# Design review: a minibinder against FixJ

The target is the bacterial transcriptional regulatory protein FixJ, the response regulator of a two-component signalling system. The site is a largely hydrophobic patch of helix, strand and loop, bordered by charged side chains.

Target sequence: MNNKQTVYIIDDDEGIRDGLSMLFESIGQQSQSFKSGNAFLDAYNEKMTGCLVLDIRMPKMSGLEVQRKLKQLNCTMPIIFITGHGDIPMAVEAMRLGAIDFIRKPFNEQVLLDRINEALVLDEKQHATKSNEHKEKSKVDSLSTREREVFERVTDGSMNKVIAADLGISERTVEVHRSHVMEKLEARTLAQLVRIKIMYEQLA

Starting design, a 70-residue helical minibinder: PTPSEELNLRLAALQAKFRSGEIDEEQVFEQMVEIFRWALRNGISGEDFRLRIAAHLPEVRGEEAARRAR

Modelled complex:
Amino acid sequence: MNNKQTVYIIDDDEGIRDGLSMLFESIGQQSQSFKSGNAFLDAYNEKMTGCLVLDIRMPKMSGLEVQRKLKQLNCTMPIIFITGHGDIPMAVEAMRLGAIDFIRKPFNEQVLLDRINEALVLDEKQHATKSNEHKEKSKVDSLSTREREVFERVTDGSMNKVIAADLGISERTVEVHRSHVMEKLEARTLAQLVRIKIMYEQLA
Amino acid sequence: PTPSEELNLRLAALQAKFRSGEIDEEQVFEQMVEIFRWALRNGISGEDFRLRIAAHLPEVRGEEAARRAR
């Protein structure tokens, strides 16, 4: 019914999956549980939004392996690891790979819910940012060769006269390309163009 | 102090507690996670945090490996 975020529970322990599912149901939070990393990865698609509650030690495929595969798939959903034993080397590696939190089993339900809420806020910000960046990159990629050359020089601060000389075209032609660049990038000001260029270079 | 300087201070304090025996490995884990949450809120990346942990607490990572080898 709603385009709401989902908490994805990945743990091989049925008791943990059932307990967390009941907890989230009791507060109206949508959740979906998976008994293995492979089961989750088989169901994964880029449209999923929310966060993961992920067991670090699971048979066959560890939580770290799931995390690595999700990173390769450009998944931005925050990961909260749950663990029954403090395994510092695994936790440090998960932190390097972008985990946002770790919670020991057995966990305090209110602490977990607080961390989930923080993760969901972060997910919304990251998803909106990534979606916007992708749209902006596509617009820059749609520029013709000449439009791209004008875009680069305008954002470097060159005046139309200089751009025209550099490209061997008239100033009127530069103005036409500049107008098309503004239209294609949906920009109204030079400042907006510069922000788009900075974002585009960071994505490269 | 900058977030980076404060991180070093917190990790040094954690290291001192562990080496003195004031806290055990499970407590190191819990306190490390608390420092990590703080670091993330203050703009320190997980990769930077990992490098700092390696510098301040190398024996904890090696201690896990040595325990498993026994």

On the target, Ile88, Ala91, Val92, Met95 and Arg96 lie along a helix. A loop carrying Ala99, Ile100 and Asp101 leads from there into a strand with Phe102 and Arg104. The starting binder faces this surface mainly with its second and third helices.

Every structure and change in binding described here is computed, and none is measured. Each mutant is made from the best design so far, called the template, and compared with it.

## 1. F29A

F29A sends predicted binding to FixJ sharply downward. In the starting design, Phe29 on the binder's second helix nestles among the target's Thr83, Gly86, Asp87, Ile88, Ala91 and Arg104. The mutant cannot be placed reliably on the target, so its contacts are unknown, but a methyl group probably leaves most of the ring's space empty. The starting design remains the template.

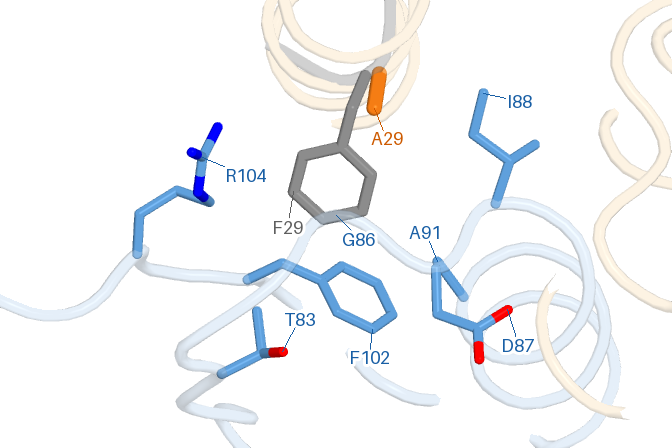
F29A laid onto the earlier design's pose, with the old side chain gray, the new one orange and target residues, including Ile88, Ala91 and Arg104, blue. Here and below, any dashes link polar atoms that lie close in one sampled model; some don't hold up in repeat predictions, and the text doesn't count them.

## 2. F49Y

Following F49Y, the target is expected to be bound less well than by the template. The binder's Phe49, on the third helix, rests against the target's Met95, whereas the tyrosine mutant has no dependable modelled position. The added hydroxyl may be too bulky or too polar for this nonpolar contact. Phe49 stays.

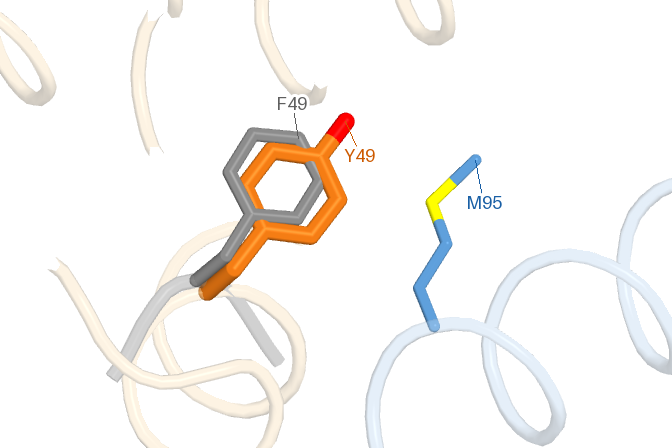
F49Y beside the target's Met95.

## 3. R61A

In predicted binding, R61A makes the binder far superior to the template. Arg61 sits in a binder loop and only grazes the target's Pro89. Alanine lightly brushes the target's Ile88 and Val92 instead, and the binder's Ile53 gains contact with Val92. Removing a long, charged side chain plausibly lets this region settle against the hydrophobic target helix. The edit is carried forward.

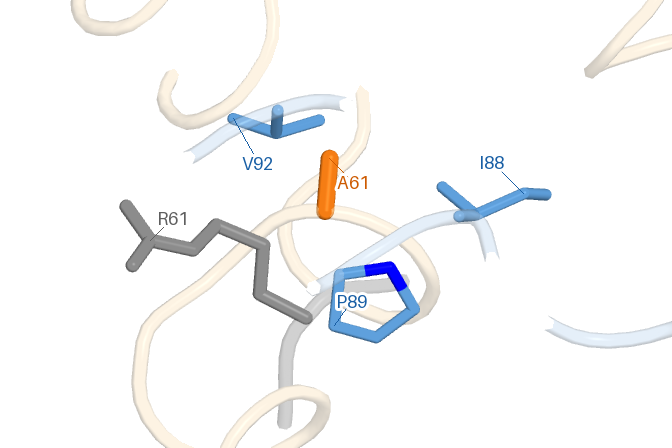
R61A with the target's Ile88, Pro89 and Val92.

## 4. E30D

With E30D, the direction of predicted binding is upward. Glu30, on the binder's second helix, pairs with the target's Arg104 in the starting design but holds no consistent contact in the current template. Aspartate makes that salt bridge. The charge is unchanged, so the shorter, less flexible side chain may simply hold it in a better position. E30D joins R61A in the template.

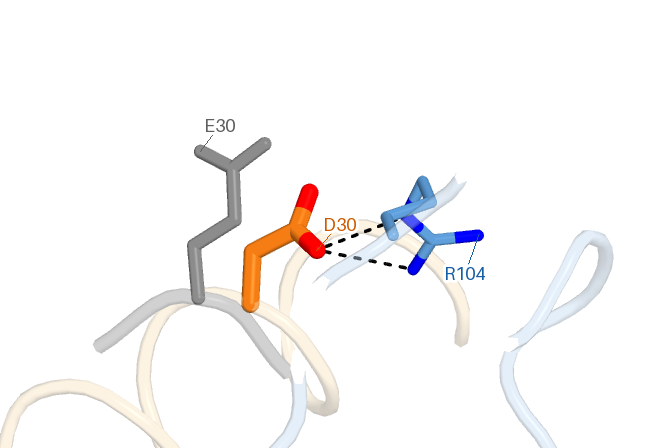
E30D with the target's Arg104.

## 5. F49W

After F49W, the target is predicted to be bound far more weakly than by the template. Tryptophan still meets the target's Met95, but other contacts shift. The binder's Val28, Phe29 and Phe36 lose the target's Ile88, Asp87 and Phe102, respectively, while its Glu25, Glu26 and Ala65 pick up Ile88, Arg104 and Pro89. The larger ring seems to push the binder into a poorer fit, and the edit is dropped.

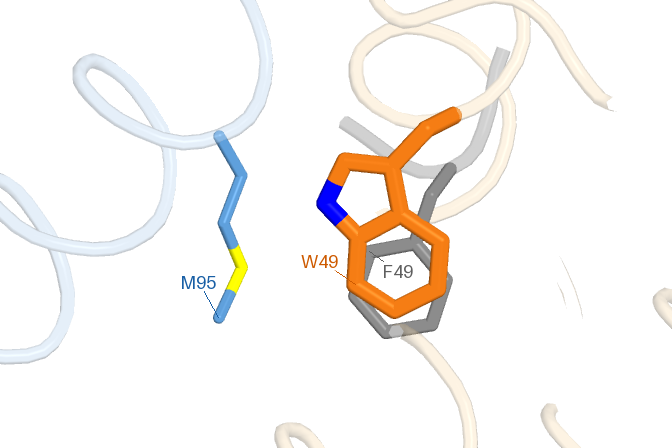
F49W next to the target's Met95.

## 6. F36S

As modelled, F36S leaves the binder far inferior to the template. Phe36, on the binder's second helix, lies against the target's Met95, Ala99, Ile100 and Phe102, spanning helix, loop and strand. No trustworthy arrangement of the complex emerges with serine. A small polar side chain is probably unable to cover this hydrophobic surface. The template is unchanged.

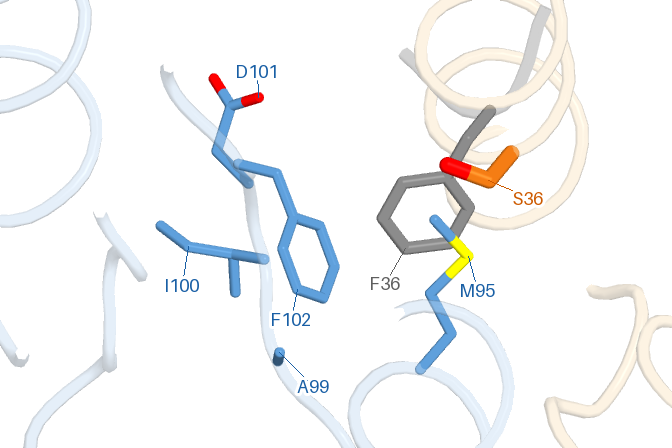
F36S among the target's Met95, Ala99, Ile100 and Phe102.

## 7. F36N

F36N moves computed binding steeply downward. Asparagine keeps contact with the target's Met95 and forms a hydrogen bond to the backbone of Ala99, but gives up Ile100 and Phe102. Elsewhere, the binder's Phe29 reaches the target's Phe102, and its Glu47 forms a salt bridge with Arg96. These gains apparently cannot repay the loss of a buried ring, so Phe36 stays.

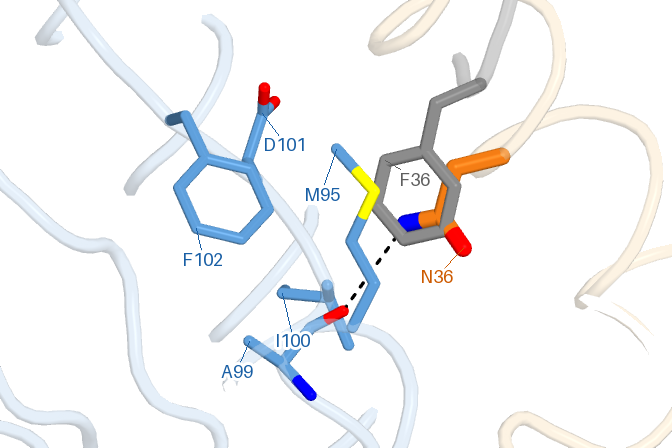
F36N with the target's Met95, Ala99, Ile100 and Phe102.

## 8. R50A

Following R50A, the target is expected to be bound far better than by the template. Arg50, on the binder's third helix, touches the target's Val92 and Arg96, bringing positive charges together. Alanine keeps the Arg96 contact without that repulsion, which probably contributes to the gain.

The binder's Glu47 loses its close contact with Arg96, while Arg68 on its fourth helix gains a salt bridge with the target's Glu93. Arg68 also lies against Arg96, so a positive charge nearby seems tolerable when it has an acidic partner. The template now carries E30D, R50A and R61A.

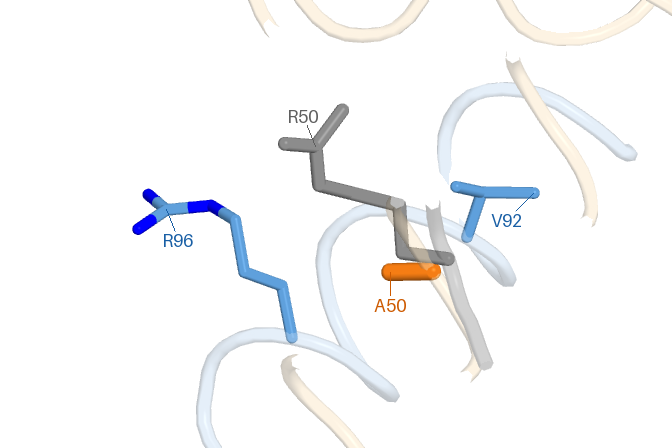
R50A with the target's Val92 and Arg96.

## 9. F29T

F29T makes the binder far inferior to the template in predicted affinity. Where phenylalanine reaches from the target's Thr83 and the adjoining loop across to Ala91 and Arg104, threonine only skims Ile88. The binder's Glu26 trades a backbone hydrogen bond to the target's Arg104 for packing contact, and its Glu47 returns to Arg96. As with alanine, the likely problem is unfilled space. The edit is dropped.

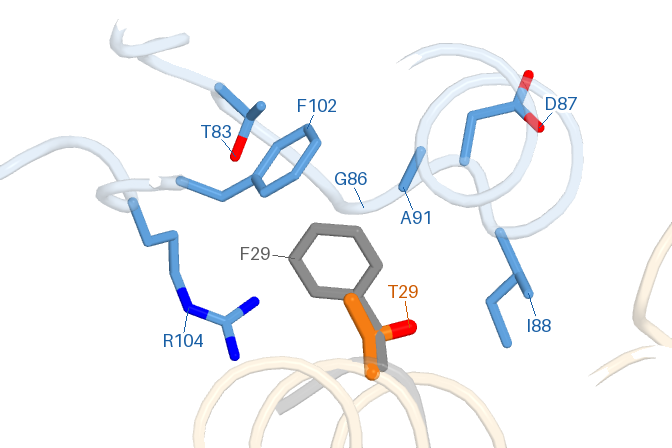
F29T among the target's Thr83, Gly86, Asp87, Ile88, Ala91 and Arg104.

## 10. F49M

F49M shifts predicted binding in no clear direction. Methionine touches the target's Met95 more lightly than phenylalanine does. Meanwhile, the binder's Ile53 gains contact with Met95, and its Ala50 meets the target's Val92 as Met32 loses it. A flexible nonpolar side chain appears acceptable where tyrosine and tryptophan are not, perhaps because its neighbours compensate. The template keeps Phe49.

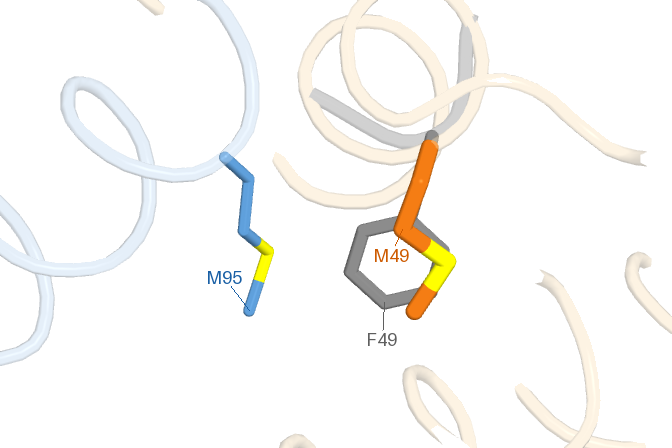
F49M beside the target's Met95.

## 11. E47N

After E47N, the target is predicted to be bound about as well as by the template. Glu47, on the binder's third helix, has only glancing contact with the target's Met95 and Arg96. Asparagine sits more fully against Arg96 but carries no charge. This suggests that the acid contributes little in this template. The edit is not adopted.

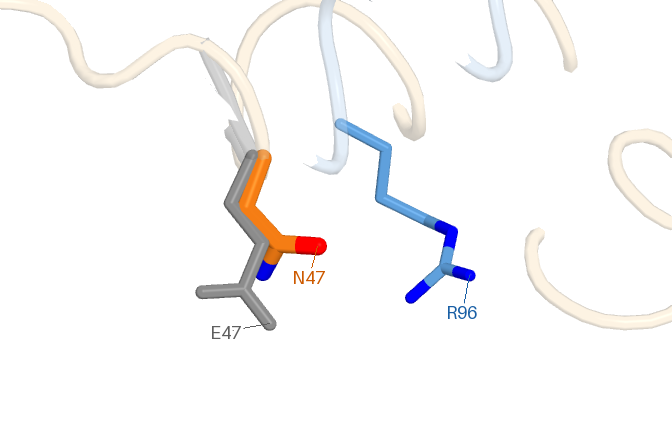
E47N beside the target's Arg96.

## 12. A50S

In modelled binding, A50S puts the binder on par with the template. Serine contacts the target's Arg96 as alanine does, and the binder's Phe29 loses the target's Thr83 at no evident cost. Both side chains are small and neutral, consistent with arginine's bulk or charge being the earlier liability. Ala50 stays.

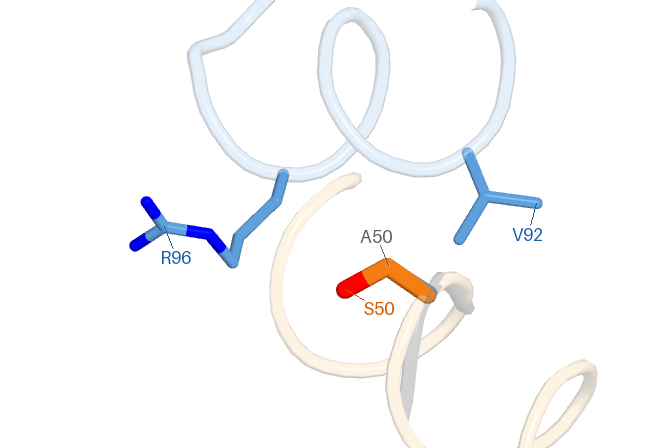
A50S with the target's Val92 and Arg96.

## 13. V60L

With V60L, predicted binding goes downward. Valine and leucine both reach the target's Ile88 from this binder loop. In the mutant, however, the binder's Glu25 replaces Val28 against Ile88, and Phe29 loses the target's Thr83 and Gly86. The longer side chain may nudge the second helix out of its preferred position. The template keeps Val60.

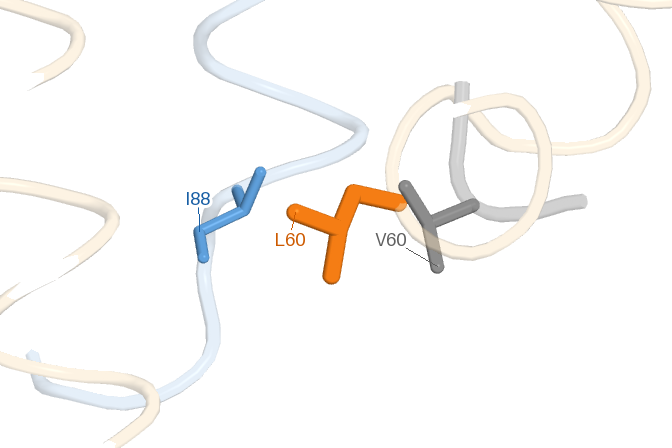
V60L next to the target's Ile88.

## 14. F36W

Following F36W, the target is expected to be bound less well than by the template. Tryptophan retains the target's Met95 and donates a hydrogen bond to the Ala99 backbone, but loses Ile100 and Phe102, the latter now contacted by the binder's Phe29. The penalty is smaller than with asparagine despite similar contacts. A large aromatic surface may preserve some burial even when its shape fits poorly. Phe36 is retained.

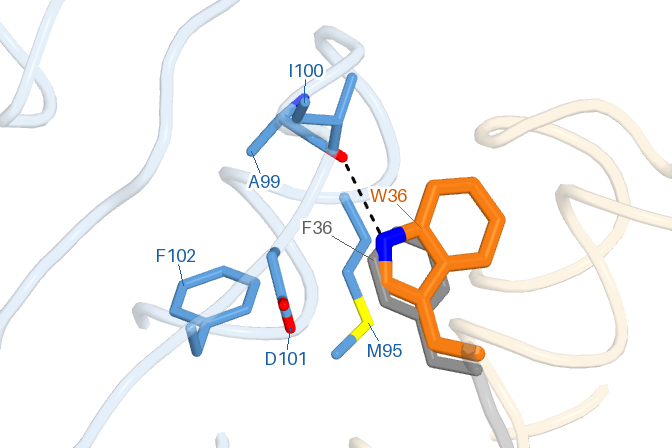
F36W among the target's Met95, Ala99, Ile100 and Phe102.

## 15. F36V

F36V yields a binder computed to be far inferior to the template. The mutant's placement is too uncertain to say what survives of the ring's contacts with the target's Met95, Ala99, Ile100 and Phe102. Valine is nonpolar but short and branched, which suggests that this position needs reach and shape as well as hydrophobicity. The edit is dropped.

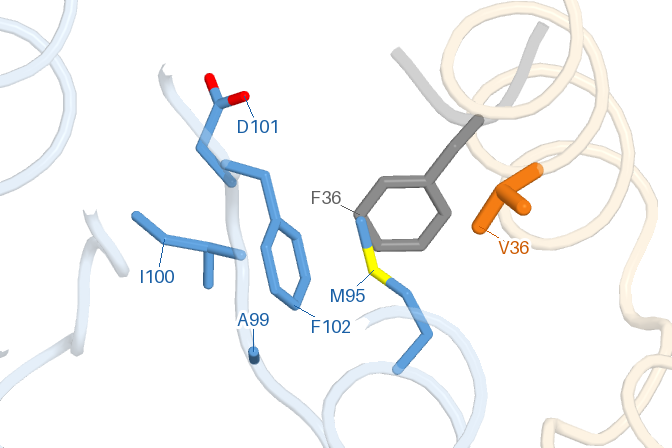
F36V with the target's Met95, Ala99, Ile100 and Phe102.

## 16. L40F

L40F leaves predicted binding about level. On the binder's second helix, leucine and phenylalanine both lean against the target's Ile100. The ring finds no additional partner, while the binder's Phe29 loses the target's Thr83 and its Phe36 loses Phe102. There seems to be room for extra bulk here, but no reward for it. Leu40 stays.

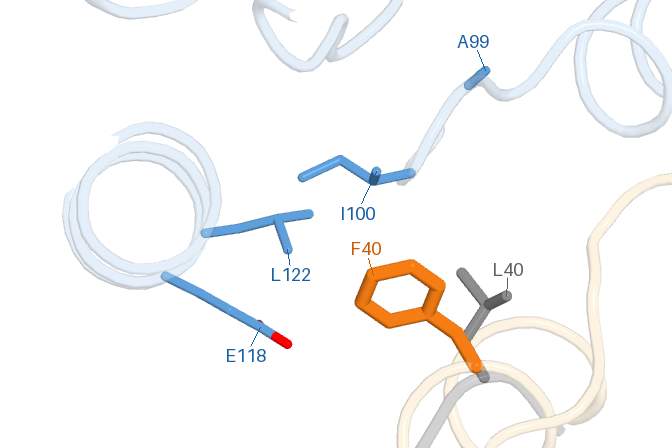
L40F with the target's Ala99, Ile100, Glu118 and Leu122.

## 17. M32L

After M32L, the target is predicted to be bound more weakly than by the template. Met32, on the binder's second helix, extends along the target's Ile88, Val92 and Met95. Leucine keeps only a faint contact with Ile88. Although similarly hydrophobic, its branched side chain probably cannot follow the helix surface as methionine does. The edit is not adopted.

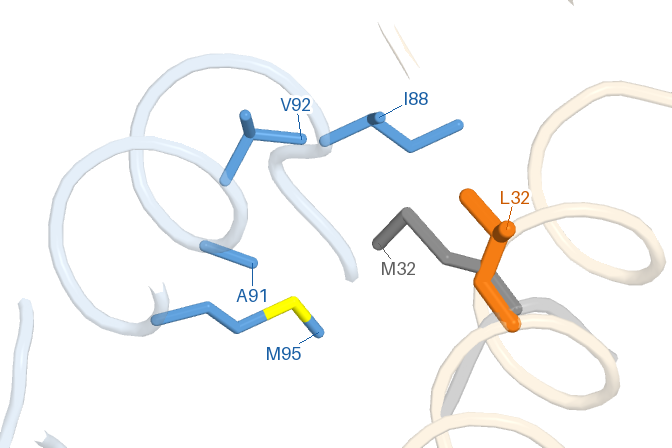
M32L with the target's Ile88, Ala91, Val92 and Met95.

## The final design and what the predictions favor

The best design in the series carries E30D, R50A and R61A, and it is predicted to bind far better than the starting design, with a confidently modelled interface.

Final sequence: PTPSEELNLRLAALQAKFRSGEIDEEQVFDQMVEIFRWALRNGISGEDFALRIAAHLPEVAGEEAARRAR

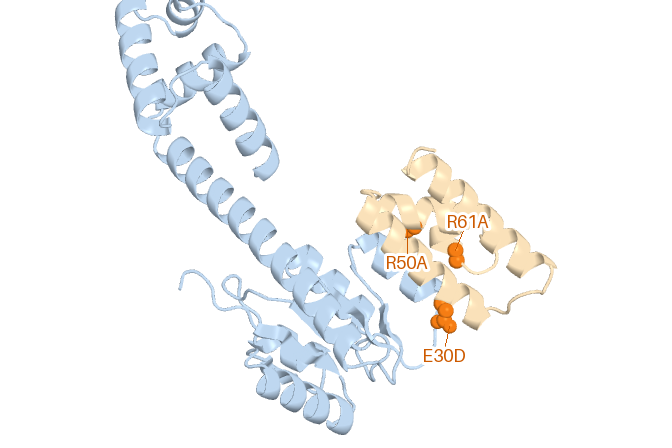
The whole final complex, with the target pale blue, the binder pale orange and the side chains changed by E30D, R50A and R61A as orange spheres.

The predictions favor a hydrophobic core on the binder's second helix: Phe29 between the target's Ile88 and Arg104, Met32 along the target helix, and Phe36 between Met95 and Phe102. Every replacement tried at these positions lowers predicted binding, most severely when a ring gives way to a small side chain. A new backbone hydrogen bond does not make up for losing Phe36.

Around that core, they favor phenylalanine or methionine at binder position 49, leucine or phenylalanine at 40, and valine over leucine at 60. At the charged border, Asp30 is preferred to glutamate opposite the target's Arg104, while position 47 accepts glutamate or asparagine. The binder's Arg37, Arg41 and Arg68 form modelled salt bridges with the target's Asp101, Glu118 and Glu93, respectively, though no mutant tests them.

The largest predicted gains come from small, neutral side chains facing the target helix: alanine at binder position 61 and alanine at 50, where serine does about as well. The predictions argue against arginine at either place, and against tyrosine or tryptophan at position 49.